The target was an anti-sigma factor antagonist from Virgisporangium.

Target sequence: MTVDPGTQLTVQPVGDDVVRVSGELDIRTCERLERMAGALVDNGHRVVLDLGELTFCDSTGLAVLVRLHKRAEAAGGTLVLRSPVPRVHNLLTLTGLTRLFRVE

Starting nanobody, numbered sequentially along the chain: DVQLVESGGGLVNPGGSLRLSCAASGRTSSIDIMGWFRQAPGKEREFVVAIRDGRAYYDAVSLEGRFTISRDNAKNTVYLQINSLRPEDTAVYYCASGNELFEVGDLIVLIPAYWGQGTLVTVSS

Predicted structure:
């Protein structure tokens, strides 16, 4: 059994403009999230990324989240980060990005 | 492994200037980027400025050209010159260092590995 690097991150639509993100967001997996969530934020709606099962995020992952935020603003929409686990929330706090993102 | 010590904070009148210093010691050869964050009373810590390879990276929205960063590599020290001080600049200023910095549009993100203890700047009214 071979593990596709993309299976280290699951990006699952779970409702209109709501996406559950599970696993690890890093250089191996970030393009999958950017492509899938990018298509949603470009519509200019309120898009929710449910981060409750996202266990790891590094600088590459943060860069994707920031780019998605800016795409949402450019499209007239909003990106919401839902339920980041303490490790991810602490990373947002440490970098000062809690000011940028709508976190709920 | 790396220690950062800030100095230069204090009480100043509006319109005044301060120069903050941050001296790095320890394993400084592993430090690529140095910079400053600040935390105003009741607010979250925010990025102010960083320097990498002589190039300054500023938070453009909040600074209006009043802040200048410089670095003395021989002394492993960064300086933050703050001019035209305003009451809203009142904050604890933290030196930070790390090896990861990225830009998204006009947004700058420094991922700090080490922090100083902070130096208080109070601008009276």

Every structure and binding effect described here was predicted by computer, not measured.

The first candidate mutated Ile111 to Met in the nanobody's CDR3 loop, where isoleucine lay against the target's Ser59 and Thr95. Predicted binding was essentially unchanged, so the starting design remained the parent sequence. Methionine kept Ser59 and traded Thr95 for Leu62 and Leu91, apparently an even exchange for a flexible hydrophobic side chain.

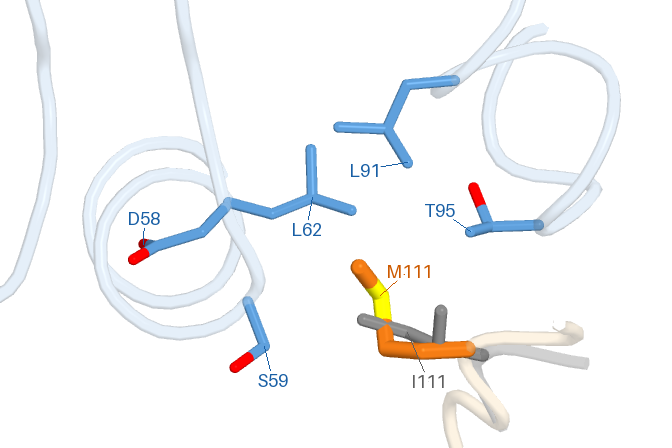
Ile111 to Met near the target's Ser59, Leu62, Leu91 and Thr95, with the old side chain gray, the new one orange and target residues blue. Here and below, any dashes link polar atoms that lie close in one sampled model; some don't hold up in repeat predictions, and the text doesn't count them.

Next door in CDR3, Pro112 to Trp replaced a residue that rested on the target's Leu94. Computed binding went down sharply, and the nanobody could no longer be placed with confidence. Tryptophan may have been too bulky, or the loop may have needed proline's rigidity.

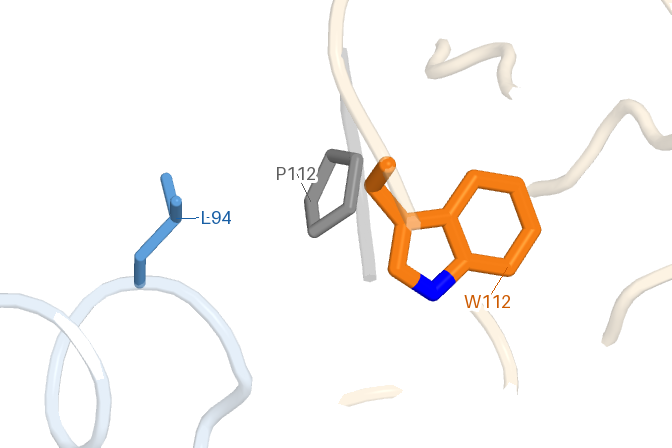
Pro112 to Trp near the target's Leu94, with the variant laid onto the parent's pose.

The next candidate combined Asp59 to Asn in CDR2 with Leu107 to Arg and Val109 to Ile in CDR3. Asp59 had no lasting contact with the target, Leu107 touched its Val66, and Val109 touched its Thr95 and Leu97. Predicted binding was improved, and this became the parent sequence.

The nanobody had shifted on the target. Arg107 hydrogen-bonded to the backbone of the target's Arg99, Ile109 met its Leu97 and Leu100, and Asn59 still had no partner. The nanobody's Glu44, Arg45 and Glu100 gained packing against Thr93, Leu94 and Ala63, respectively, while its Glu46 stopped packing against Arg99 and its Phe102 left Ser59 and Leu62. The new seating may explain the gain, but no single mutation could be credited.

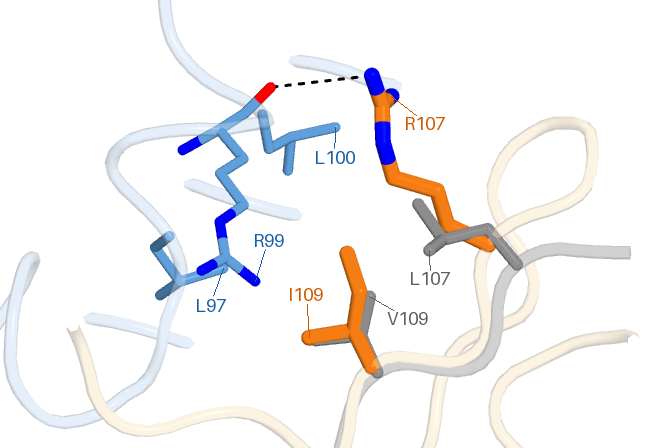
Leu107 to Arg and Val109 to Ile near the target's Leu97, Arg99 and Leu100, with the old binder laid onto the new pose.

Glu100 to Leu, Ile109 to Leu and Ile111 to Thr came together in CDR3. Glu100 had touched the target's Ala63 and formed a salt bridge with its Arg67, while the isoleucines covered its Ser59, Leu62, Leu97 and Leu100. Predicted binding was greatly reduced, and no reliable pose emerged. Putting a smaller, polar threonine against leucines was a plausible cause, though either other mutation could have contributed.

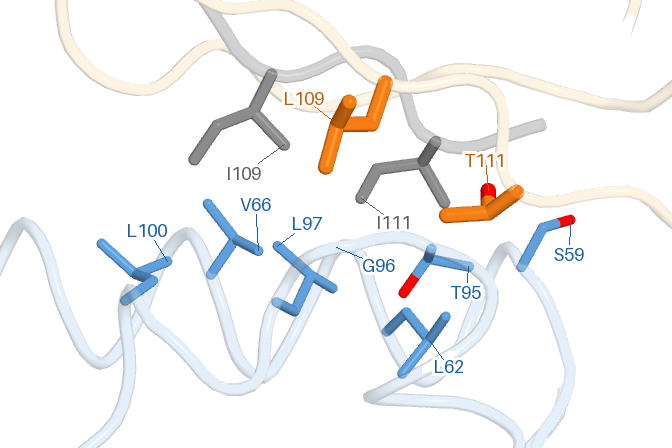
Ile111 to Thr and Ile109 to Leu near the target's Ser59, Leu62, Leu97 and Leu100.

Another candidate paired Asp32 to Ser in CDR1 with two reversions, Asn59 to Asp and Ile109 to Val. Of the old residues, only Ile109 held steady contacts, with the target's Leu97 and Leu100. Computed binding hardly moved, and the parent sequence was kept. Valine only grazed those leucines and Val66, while the nanobody's Glu103 gained a backbone hydrogen bond to the target's Lys70. Neither Asn59 nor Ile109 looked essential, although effects could have cancelled.

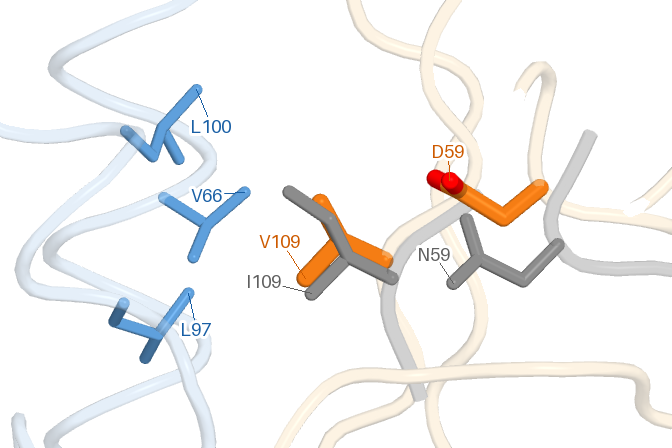
Ile109 to Val and Asn59 to Asp, with the target's Val66, Leu97 and Leu100.

Arg107 to Glu reversed the charge of the CDR3 residue that hydrogen-bonded to the backbone of the target's Arg99. This left predicted binding about unchanged, and arginine stayed. Glutamate found no stable partner, which suggested that the hydrogen bond was worth little. Exposed polar groups can often bond to water just as well.

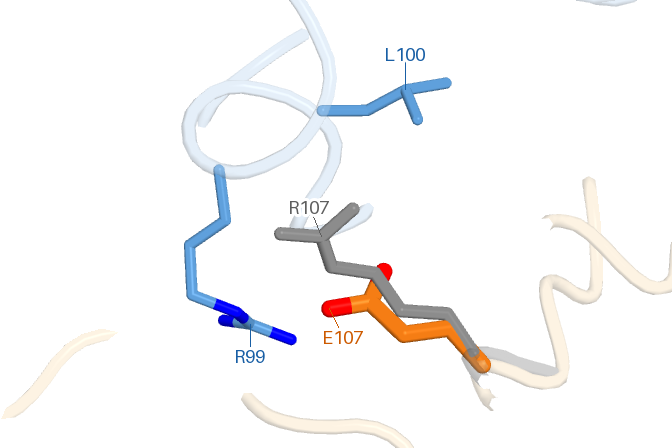
Arg107 to Glu near the target's Arg99 and Leu100.

Phe102 to Trp enlarged the CDR3 ring that lay across Ala63, Val66 and Arg67 on a target helix. Computed binding went down steeply, with no dependable pose. The larger double ring probably did not fit where phenylalanine had.

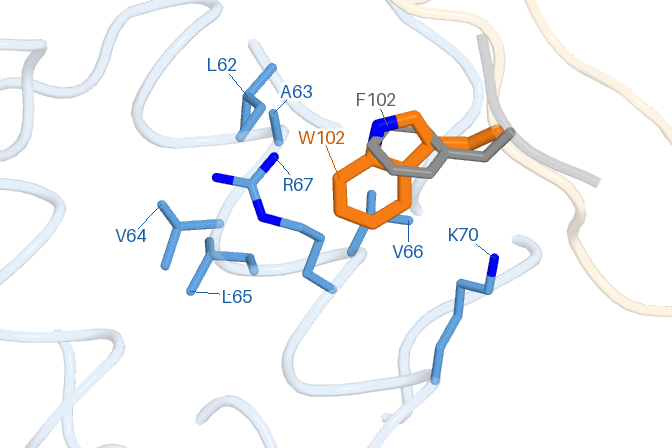
Phe102 to Trp near the target's Ala63, Val66 and Arg67, with the variant laid onto the parent's pose.

Phe102 to Leu put a smaller, nonaromatic side chain in place of the ring on that same helix. Predicted binding was again greatly reduced, and the placement was uncertain. Hydrophobicity alone seemed insufficient, perhaps because branched leucine could not offer a broad, flat face.

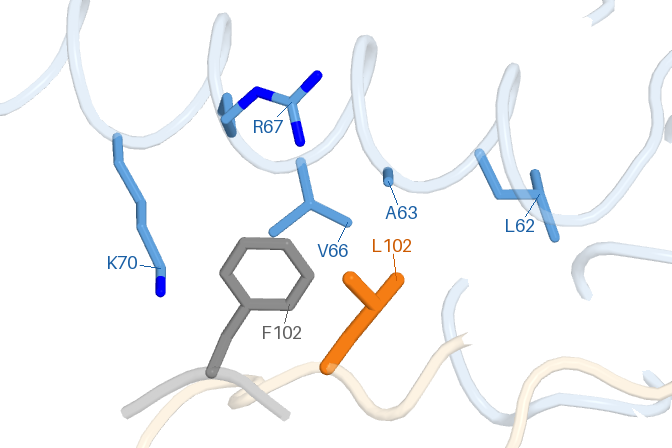
Phe102 to Leu near the target's Ala63, Val66 and Arg67.

With Phe102 to His, the ring facing the target's Ala63, Val66 and Arg67 became smaller and more polar. Computed binding went down, though less than with tryptophan or leucine. Histidine held Val66 and Arg67 but not Ala63, which the nanobody's Ile111 picked up while losing Leu97. The site appeared to prefer a flat, nonpolar ring of phenylalanine's size, and Phe102 stayed.

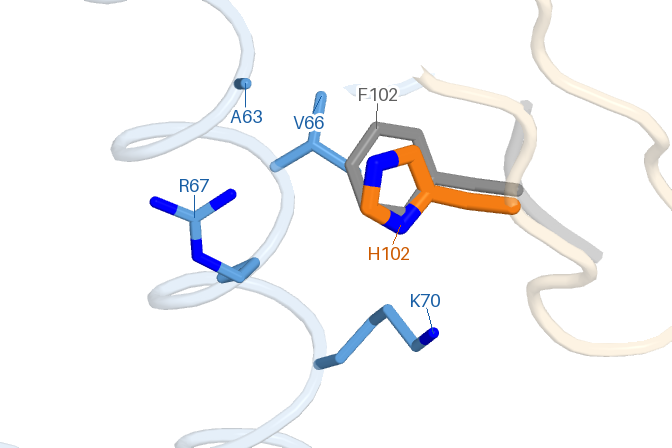
Phe102 to His near the target's Ala63, Val66, Arg67 and Lys70.

Pro112 to Val changed the CDR3 proline, which in this parent sequence sat against the target's Thr95. Predicted binding was reduced. Valine merely brushed the target's Ser59, the nanobody's Glu100 lost Ala63, and its Ile111 moved from Leu97 to Ala63. Since valine is close to proline in size, these knock-on changes pointed to a role for proline in shaping the loop.

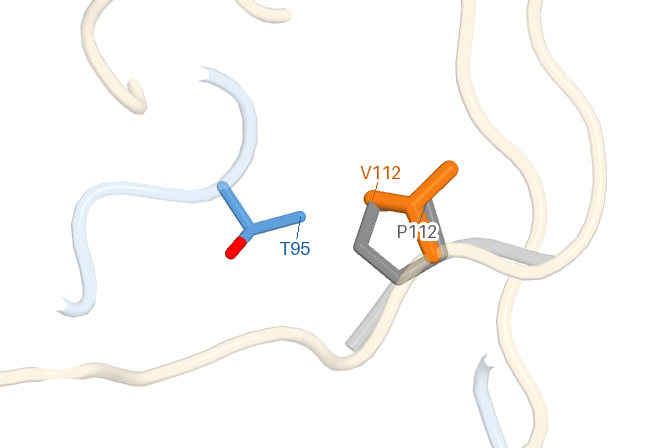
Pro112 to Val near the target's Thr95.

Glu100 to Asp shortened the CDR3 side chain that touched the target's Ala63 and paired with its Arg67. Computed binding went up, making this the new parent sequence. Aspartate kept Ala63 but gave up the salt bridge, so the contacts did not explain the gain. A shorter side chain may simply have fitted more easily beside the helix.

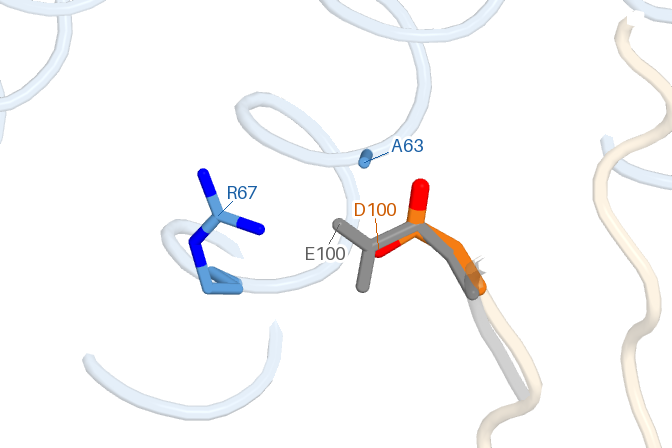
Glu100 to Asp near the target's Ala63 and Arg67.

Pro112 to Thr placed a small polar residue where proline met the target's Thr95. Predicted binding was reduced by a wide margin, with threonine only skimming that residue and Ser59. Like tryptophan and valine, it lacked the ring that restrains proline's backbone, and its polarity may have added to the cost.

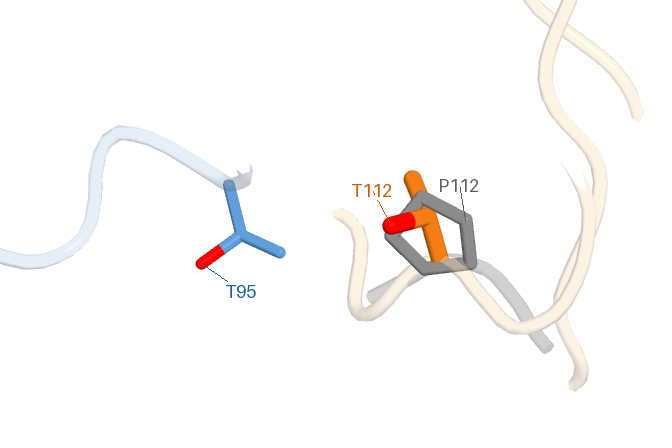
Pro112 to Thr near the target's Thr95.

Leu110 to Phe altered a CDR3 residue in only faint contact with the target's Thr95. Predicted binding was improved, and Phe110 was carried into the parent sequence. Its contact with Thr95 was just as faint, so the interface offered no explanation. The ring might have supported the loop from within the nanobody.

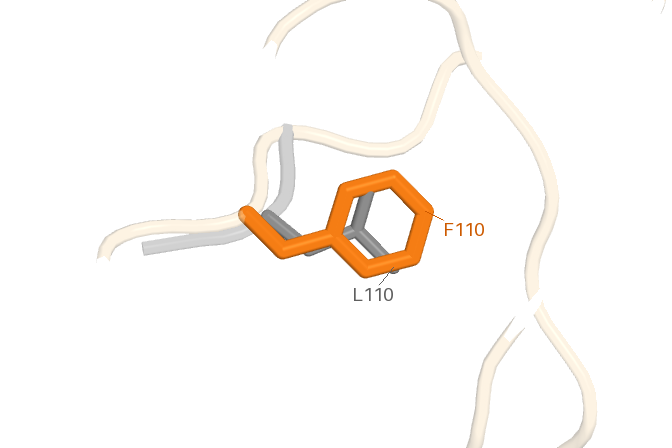
Leu110 to Phe, with no target residue close enough to be drawn.

Ile109 to Leu, Ile111 to Val and Ala113 to Asn were then combined in CDR3. Ile109 had rested on the target's Leu97, Ile111 had spanned its Ser59, Leu62, Ala63 and Val66, and Ala113 had grazed its Ser59. Computed binding went down heavily, leaving no trustworthy pose. Like the earlier combination containing Ile111 to Thr, this one both shrank position 111 and put leucine at 109. Either could have spoiled the hydrophobic fit, and Asn113 could not be ruled out.

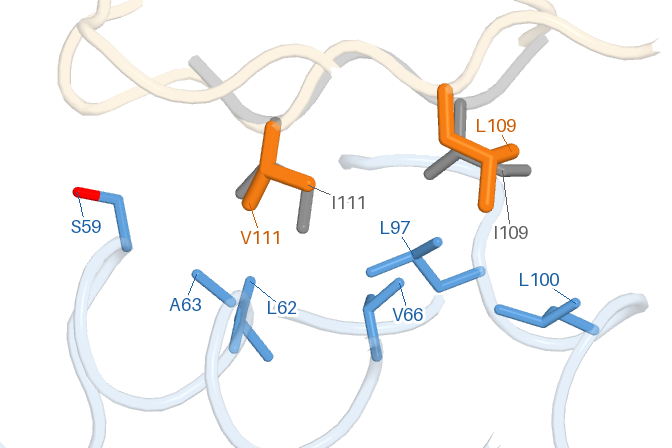
Ile111 to Val and Ile109 to Leu near the target's Ser59, Leu62, Ala63, Val66 and Leu97.

Asp100 to Asn removed the charge from the CDR3 residue beside the target's Ala63. Predicted binding was effectively unchanged, and the parent sequence kept aspartate. Asparagine made the same contact, suggesting that a short side chain mattered more here than a negative charge.

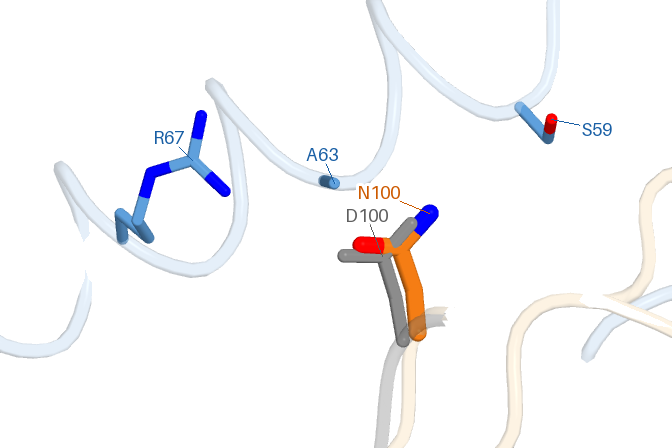
Asp100 to Asn near the target's Ser59, Ala63 and Arg67.

Val104 to Tyr introduced an aromatic ring where the CDR3 valine nestled against the target's Lys70 and Leu100. Computed binding went down a long way. Tyrosine kept those contacts and added His69, while the nanobody's Arg107 lost its hydrogen bond to the target's Arg99. That bond had seemed dispensable earlier, so the likelier problem was a bulky ring disturbing the loop's fit.

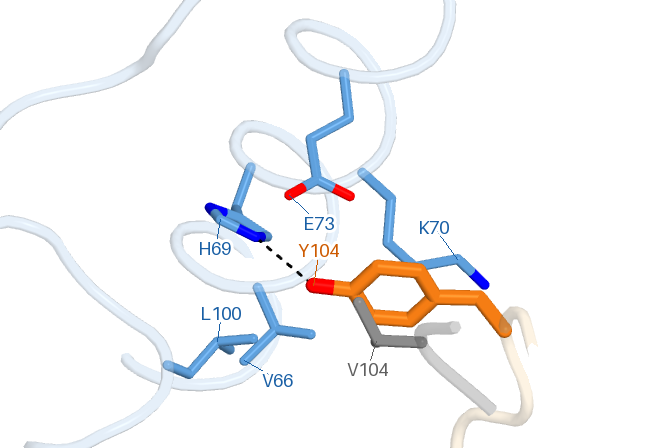
Val104 to Tyr near the target's His69, Lys70 and Leu100.

Over in CDR2, Asp53 to Gly removed a side chain with no regular partner on the target. Predicted binding was more or less unchanged, and the mutation was not kept. Glycine made no steady contact either, as expected for a position outside the interface.

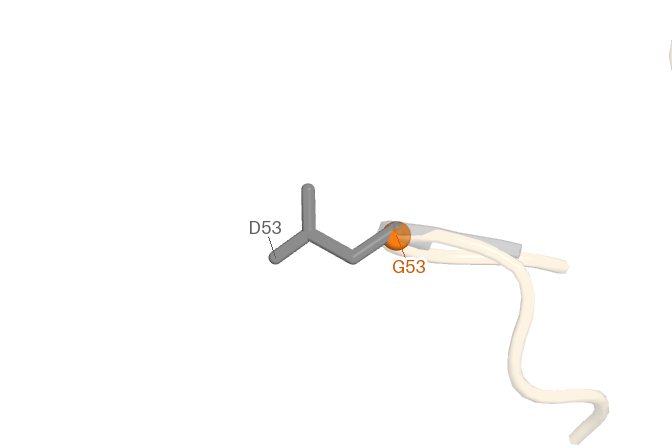
Asp53 to Gly, with no target residue near enough to be shown.

Ala113 to Phe added bulk to a CDR3 position that lightly touched the target's Ser59. Predicted binding was reduced, even though phenylalanine made fuller contact with that serine. A large hydrophobic ring probably suited this polar spot, next to the target's Asp58, less well than alanine did.

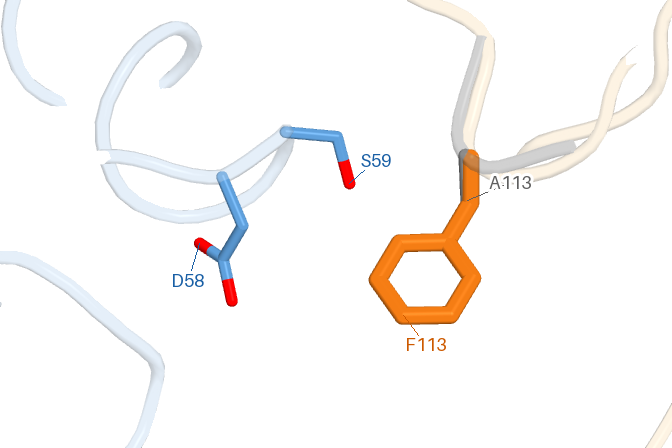
Ala113 to Phe near the target's Asp58 and Ser59.

Arg107 to Lys, Phe110 to Ile and Pro112 to Arg made up another CDR3 candidate. Arg107 had bonded to the target's Arg99 backbone and leaned on its Leu100, Phe110 had brushed its Thr95, and Pro112 had brushed both Thr95 and Ser59. Computed binding went down drastically, and no convincing pose was found. Losing proline was the leading suspect given the single mutations there, though losing Phe110 may also have hurt.

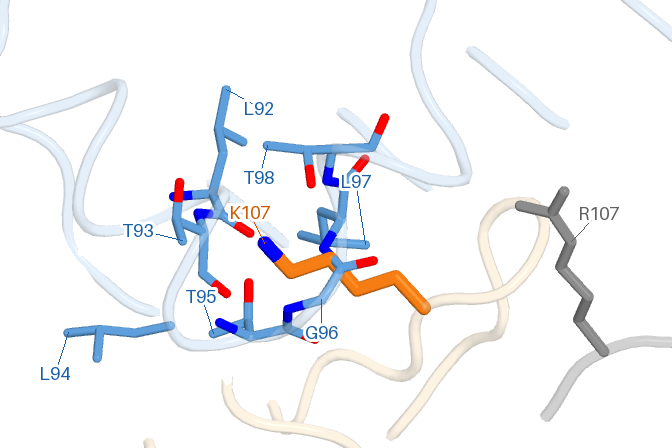
Arg107 to Lys, with the variant laid onto the parent's pose and the target's Leu92 through Thr98 drawn.

The best design overall was the parent sequence established by Leu110 to Phe, which also carried Asp59 to Asn, Glu100 to Asp, Leu107 to Arg and Val109 to Ile. Its predicted binding was greatly improved over the start, and its interface was modelled with confidence.

Final sequence: DVQLVESGGGLVNPGGSLRLSCAASGRTSSIDIMGWFRQAPGKEREFVVAIRDGRAYYNAVSLEGRFTISRDNAKNTVYLQINSLRPEDTAVYYCASGNDLFEVGDRIIFIPAYWGQGTLVTVSS

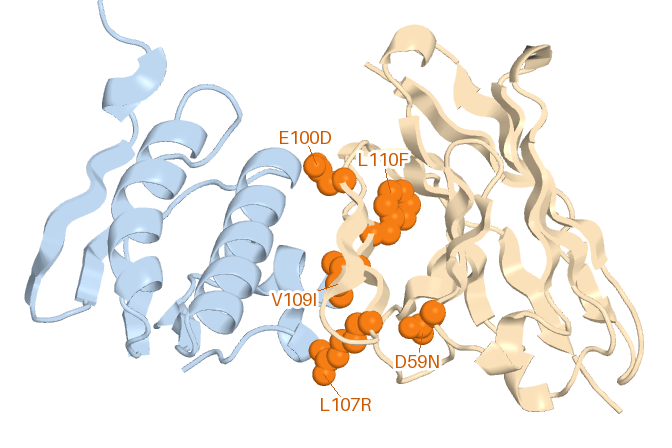
The whole final complex, with the target pale blue, the nanobody pale orange and side chains that differ from the start as orange spheres.

Taken together, the predictions favored a well-fitted, mostly hydrophobic CDR3 against the target's helices. The nanobody's Phe102 lay on Ala63, Val66 and Arg67, Ile111 covered Ser59, Leu62, Ala63 and Val66, Ile109 met Leu97, and Val104 sat against Lys70 and Leu100. Its framework added Phe37 on Thr95, Arg45 and Trp115 on Leu94, and Glu44 on Thr93 with a hydrogen bond to Thr98, though these positions were never varied.

The preferred nanobody side chains were phenylalanine at 102 and 110, proline at 112, compact residues at 104 and 113, and a short polar one, aspartate or asparagine, at 100. Isoleucine or valine served at 109, and isoleucine or methionine at 111, the latter tested only in the starting design. Charge seemed to matter little at 100 or 107. The predictions argued against replacing Phe102 or Pro112, putting large rings at 104 or 113, and combining leucine at 109 with a smaller residue at 111. On this target, they favored side chains of the right size and shape over ones that simply added contacts.